The target was a DUF1659 domain-containing protein from a Bacillota bacterium, possibly a single domain of it.

Target sequence: MKMAFIPLEDRLQLRVNVGTAQAPAYRTRAWGNVKPGVSDAVLYDFAAALGGLTAEMVENIFRVKVGELQG

Starting antibody Fv (heavy chain H: and light chain L:, each numbered sequentially): VH: EVQLQQSGPVLVKPGASVKISCKASGYTSKHDITHWVRQSNGKSLEWIGRIMLLDGKTSYKHNFKDKASLTVDKSSSTAYMELHSLTSEDSAVYYCARGAFEYWGQGTTLTVSS VL: QAVVTQESALTTSPGETVTLTCRSSTGAVTDDNFANWVQEKPDHLFTGLIAGLDYRVPGVPARFSGSLIGDKAALTITGAQTEDEAIYFCALYYNLRYVFGGGTKLTVL

All structures and binding effects described here were predicted by computation, and none was measured experimentally.

The first mutant changed Y to F at position L:55, where the CDR-L2 tyrosine rested against the target's L53. The predicted effect was neutral, and the starting design remained the running best. The phenylalanine held no steady contact, while L:F34 shifted from target A49 and L50 toward V42. The tyrosine's contact was apparently dispensable.

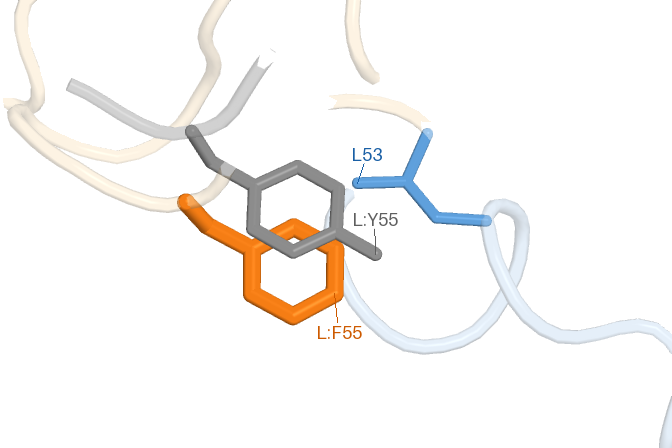
Y to F at L:55 beside target L53, with the old side chain gray, the new one orange and target residues blue. Only one of the repeated predictions is pictured each time, with dashes for its possible hydrogen bonds; a bond that most other predictions lack is treated as absent in the text.

In CDR-H1, H to F at position H:31 replaced a histidine that lay against target Y44, V58 and I61 and hydrogen-bonded to Y44 and the E59 backbone. This was predicted to weaken binding. Phenylalanine kept the packing but could form neither hydrogen bond, and neighboring H:K30 lost its hold on E59, salt bridge included. The site seemed to need a ring with polar atoms.

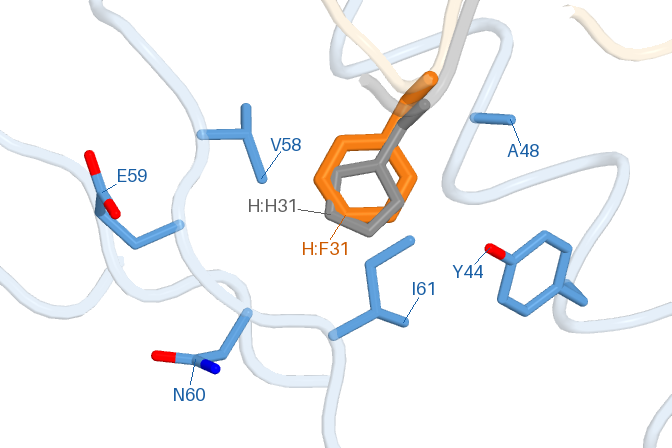
H to F at H:31, with target Y44, A48 and V58 to I61.

R to Y at position H:50 removed a CDR-H2 salt bridge to D45 on the target's helix. The predicted effect was strongly negative. The mutant could not be placed reliably on the target, probably because a neutral ring could not replace the charge pairing.

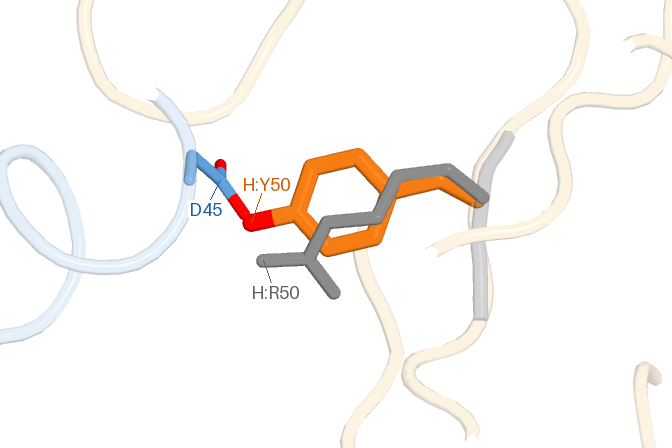
R to Y at H:50 near target D45, with the mutant laid onto the earlier design's pose.

Another mutant carried H to W at position H:31, replacing the histidine that bridged target Y44 and the E59 backbone. It was expected to hurt badly, and no dependable binding arrangement emerged. Tryptophan was likely too bulky and, like phenylalanine, unable to reproduce the histidine's hydrogen bonding.

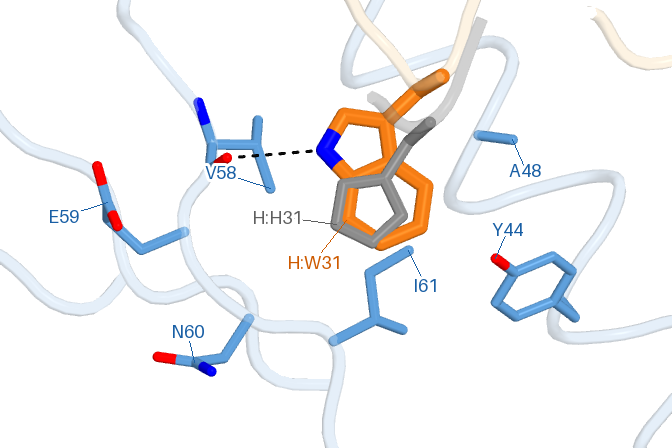
H to W at H:31, with target Y44, A48 and V58 to I61.

In CDR-L1, F to R at position L:34 exchanged a ring that sat on target F46, A49 and L50. Binding was predicted to weaken. The complex's geometry became uncertain, but a charged group would plausibly be costly to bury against this nonpolar face of the helix.

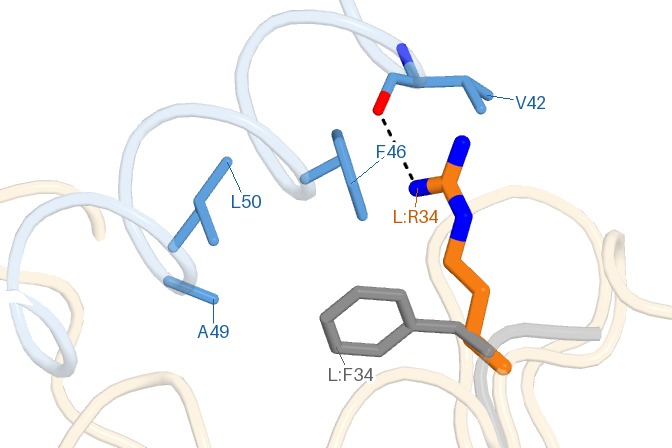
F to R at L:34, with target V42, F46, A49 and L50.

Y to H at position H:103 altered a CDR-H3 residue that had no stable contact with the target. The substitution was expected to help, and this mutant became the running best. The histidine made no stable contact either, and H:K30 stopped packing against target E59, so the contacts did not explain the gain.

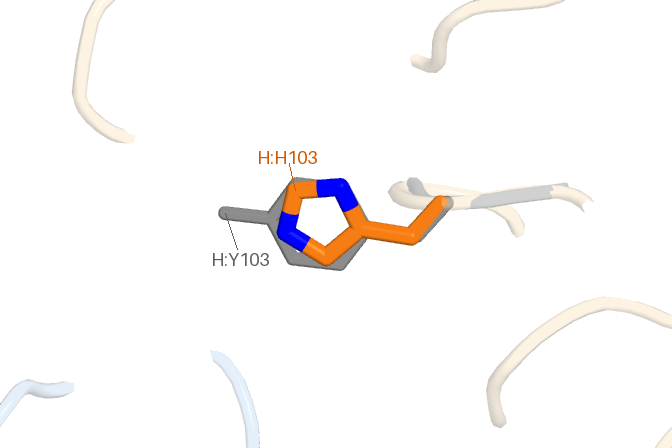
Y to H at H:103, with no target residue close enough to be drawn.

With H:H103 in place, A to F at position L:51 enlarged a framework residue that only grazed target L53. It was predicted to strengthen binding and was carried forward in the running best. The new ring lay across target F46, A49, L50 and L53, while L:Y55 gave up its contact with L53. Phenylalanine probably covered a hydrophobic patch that alanine had been too short to fill.

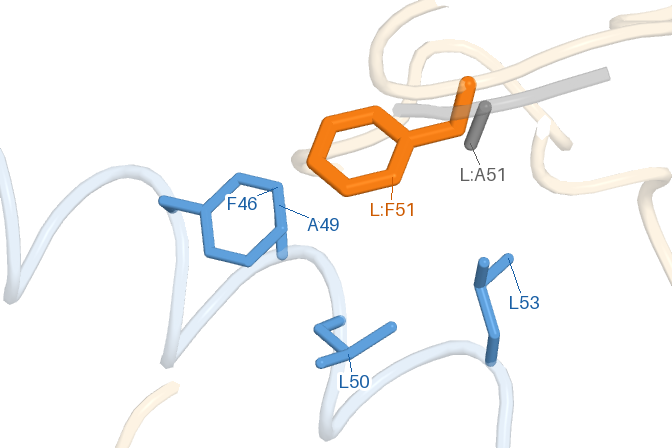
A to F at L:51, with target F46, A49, L50 and L53.

D to W at position L:31 replaced a CDR-L1 aspartate that, in the running best, formed a salt bridge with K35 in a target loop. The predicted effect was negative. Tryptophan reached target F46, but the salt bridge disappeared, as did the one from L:D32 to the same lysine. The added nonpolar contact apparently did not repay the lost charge pairing.

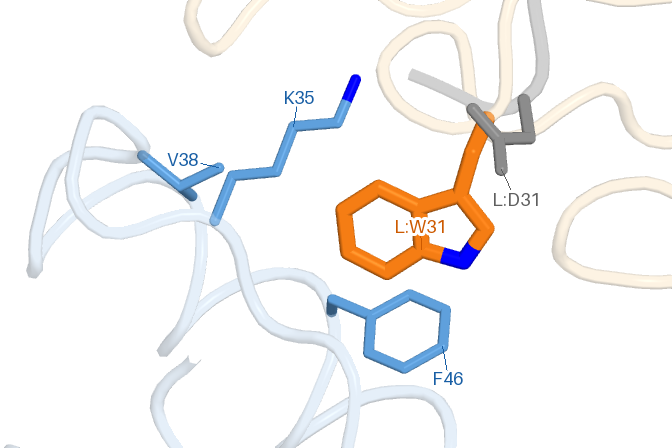
D to W at L:31, with target K35, V38 and F46.

R to P at position H:50 took away the arginine paired with target D45. This was predicted to weaken binding severely, and the mutant had no trustworthy docked position. Proline may have distorted the backbone, but the similar result with tyrosine pointed to the missing salt bridge as a shared cause.

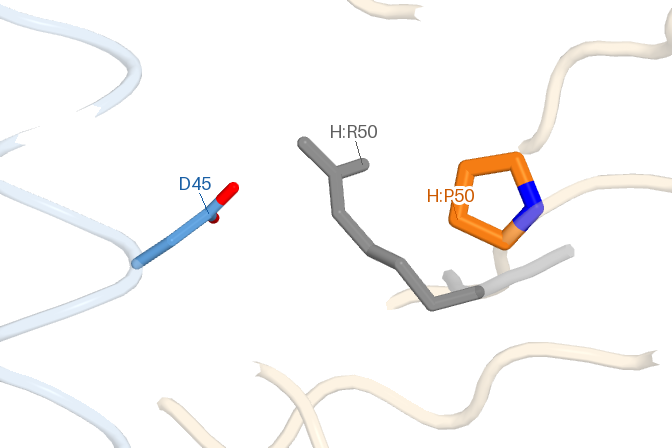
R to P at H:50, with target D45.

In CDR-L3, Y to F at position L:93 removed the hydroxyl from a tyrosine that touched target V42 and D45 and hydrogen-bonded to D45. The substitution was expected to hurt. The ring kept only V42, and new contacts from L:L96 to D45 and L:Y55 to L53 did not compensate. The hydrogen bond was the likely difference, again implicating D45 as an anchor.

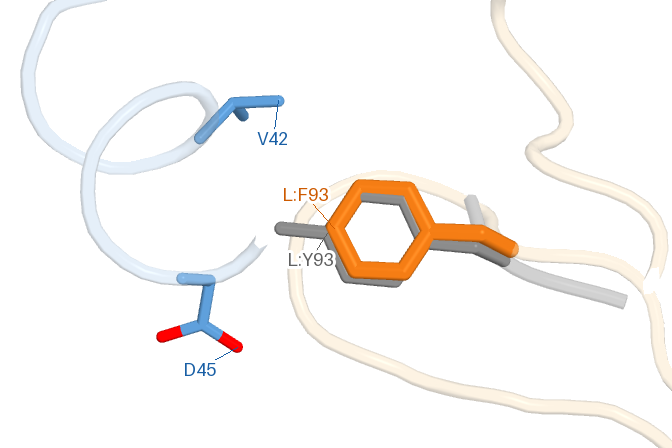
Y to F at L:93, with target V42 and D45.

G to R at position H:99 put a long side chain where CDR-H3 just brushed target A49. Its predicted effect was negative. Arginine hydrogen-bonded to the target's A48 backbone and met G51 and G52, but H:R98 lost its hydrogen bond to the G52 backbone. H:E102 also slid from L53 to G52, and H:I33 left D45. Making room for arginine seemed to disturb an already close fit.

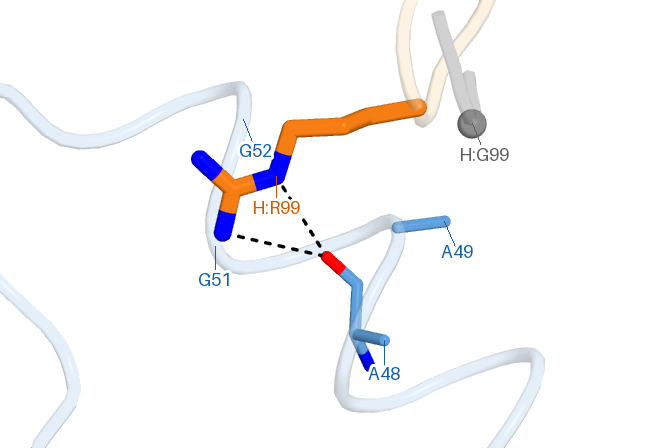
G to R at H:99, with target A48, A49, G51 and G52.

D to G at position L:32 removed the other CDR-L1 aspartate paired with target K35. Predicted binding was essentially unchanged, and the running best stood. Glycine made no lasting contact, but L:D31 still paired with the lysine, which suggested that one acidic partner was enough.

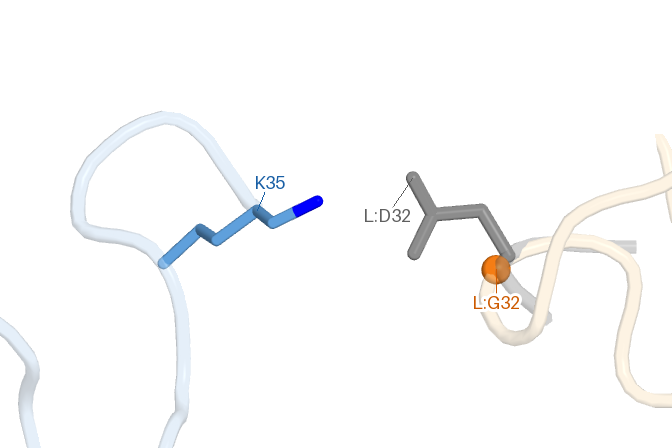
D to G at L:32, with target K35.

In CDR-L2, L to F at position L:53 changed a residue with no persistent target contact. It was expected neither to help nor to hurt and was not kept. The phenylalanine also stayed clear of the target, so its extra surface presumably had nothing to bind.

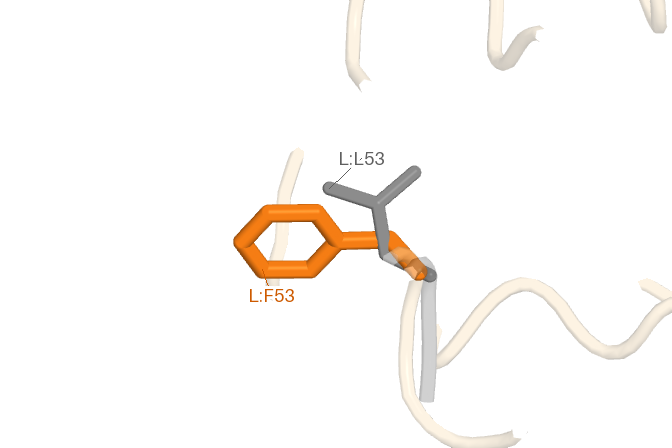
L to F at L:53, with no target residue close enough to be drawn.

F to P at position L:34 replaced the ring that by then rested on target V42 and F46. The predicted effect was strongly negative. Proline retained only V42, and the L:D32 salt bridge to K35, the L:Y93 hydrogen bond to D45 and the L:V57 contact with L53 were lost. New backbone hydrogen bonds, from H:Y27 to M57 and L:D32 to S39, and an H:H31 contact with A48 did not make up for this. Like the arginine mutant, it suggested a need for a large nonpolar residue, and proline may also have reshaped the loop.

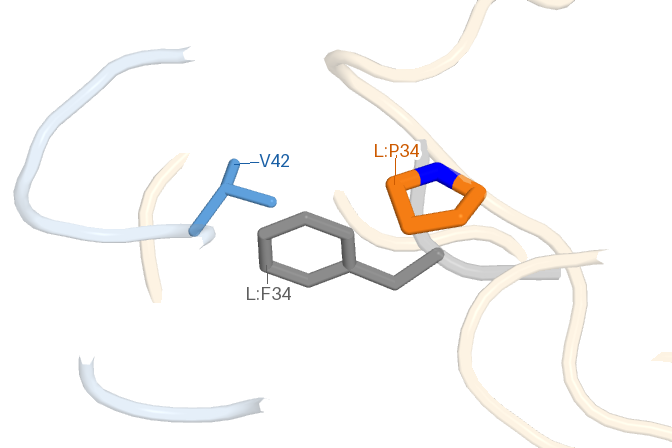
F to P at L:34 beside target V42, with the old binder laid onto the new pose.

I to N at position H:33 made a polar residue of a CDR-H1 isoleucine that pressed against target D45 and A48. Binding was predicted to weaken. Asparagine only skimmed Y44, D45 and A48, probably giving up snug packing without gaining a hydrogen bond.

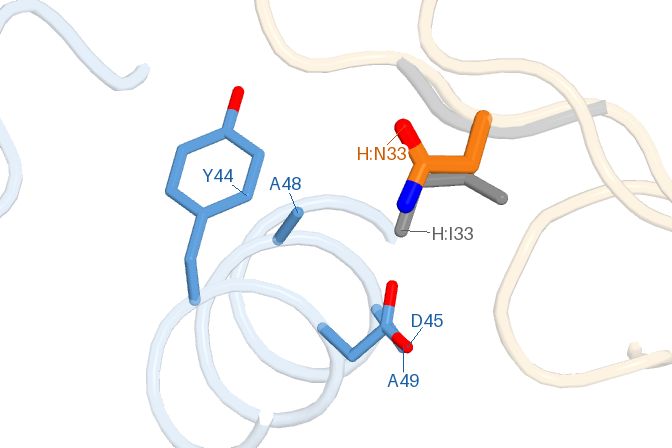
I to N at H:33, with target Y44, D45, A48 and A49.

S to T at position H:29 added a methyl group to a CDR-H1 serine in glancing contact with target M57 and V58. No appreciable effect was predicted, and the running best was retained. Threonine settled against M57, but this small peripheral contact apparently mattered little.

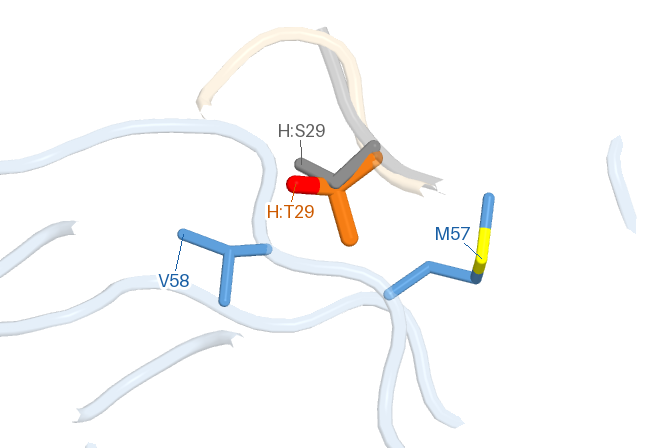
S to T at H:29, with target M57 and V58.

The overall best design combined Y to H at position H:103 with A to F at position L:51. It was predicted to bind far better than the start, although the modelled interface was only moderately certain.

Final sequence: VH: EVQLQQSGPVLVKPGASVKISCKASGYTSKHDITHWVRQSNGKSLEWIGRIMLLDGKTSYKHNFKDKASLTVDKSSSTAYMELHSLTSEDSAVYYCARGAFEHWGQGTTLTVSS VL: QAVVTQESALTTSPGETVTLTCRSSTGAVTDDNFANWVQEKPDHLFTGLIFGLDYRVPGVPARFSGSLIGDKAALTITGAQTEDEAIYFCALYYNLRYVFGGGTKLTVL

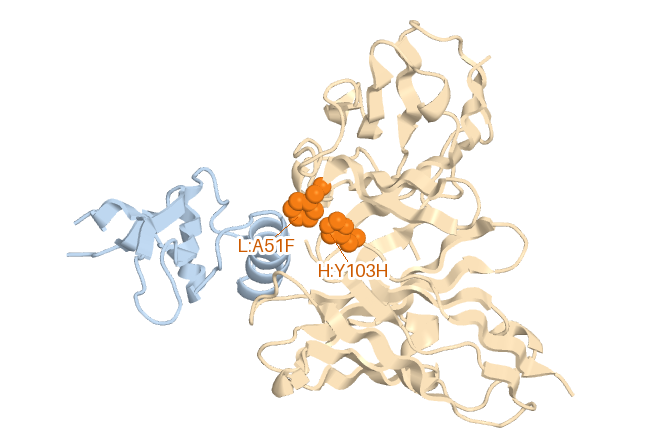
The final complex, with the target pale blue, the binder pale orange and side chains that differ from the start as orange spheres.

The predictions favored a binder that covered the nonpolar face of the target's helix, from V42 through F46, A49 and L50 to L53, with aromatic rings at L:34 and L:51. Target D45 was best served by both a positive charge, H:R50, and a hydrogen-bond donor, L:Y93, with nonpolar H:I33 alongside. Target Y44 and the E59 backbone preferred the compact polar ring of H:H31, with H:K30 pairing with E59. Target K35 appeared to need an acidic partner, for which L:D31 sufficed. Histidine was favored at H:103 for reasons that remained unclear, while L:29-style guesses about untested sites had no support, and the substitutions tried at H:29, L:32, L:53 and L:55 made little difference.

The predictions argued against removing the polar partners of D45, placing larger aromatics at H:31, putting charge or proline at L:34, making H:33 polar and crowding the glycine at H:99. Added bulk was favored where it covered open hydrophobic surface and left the salt bridges and hydrogen bonds intact.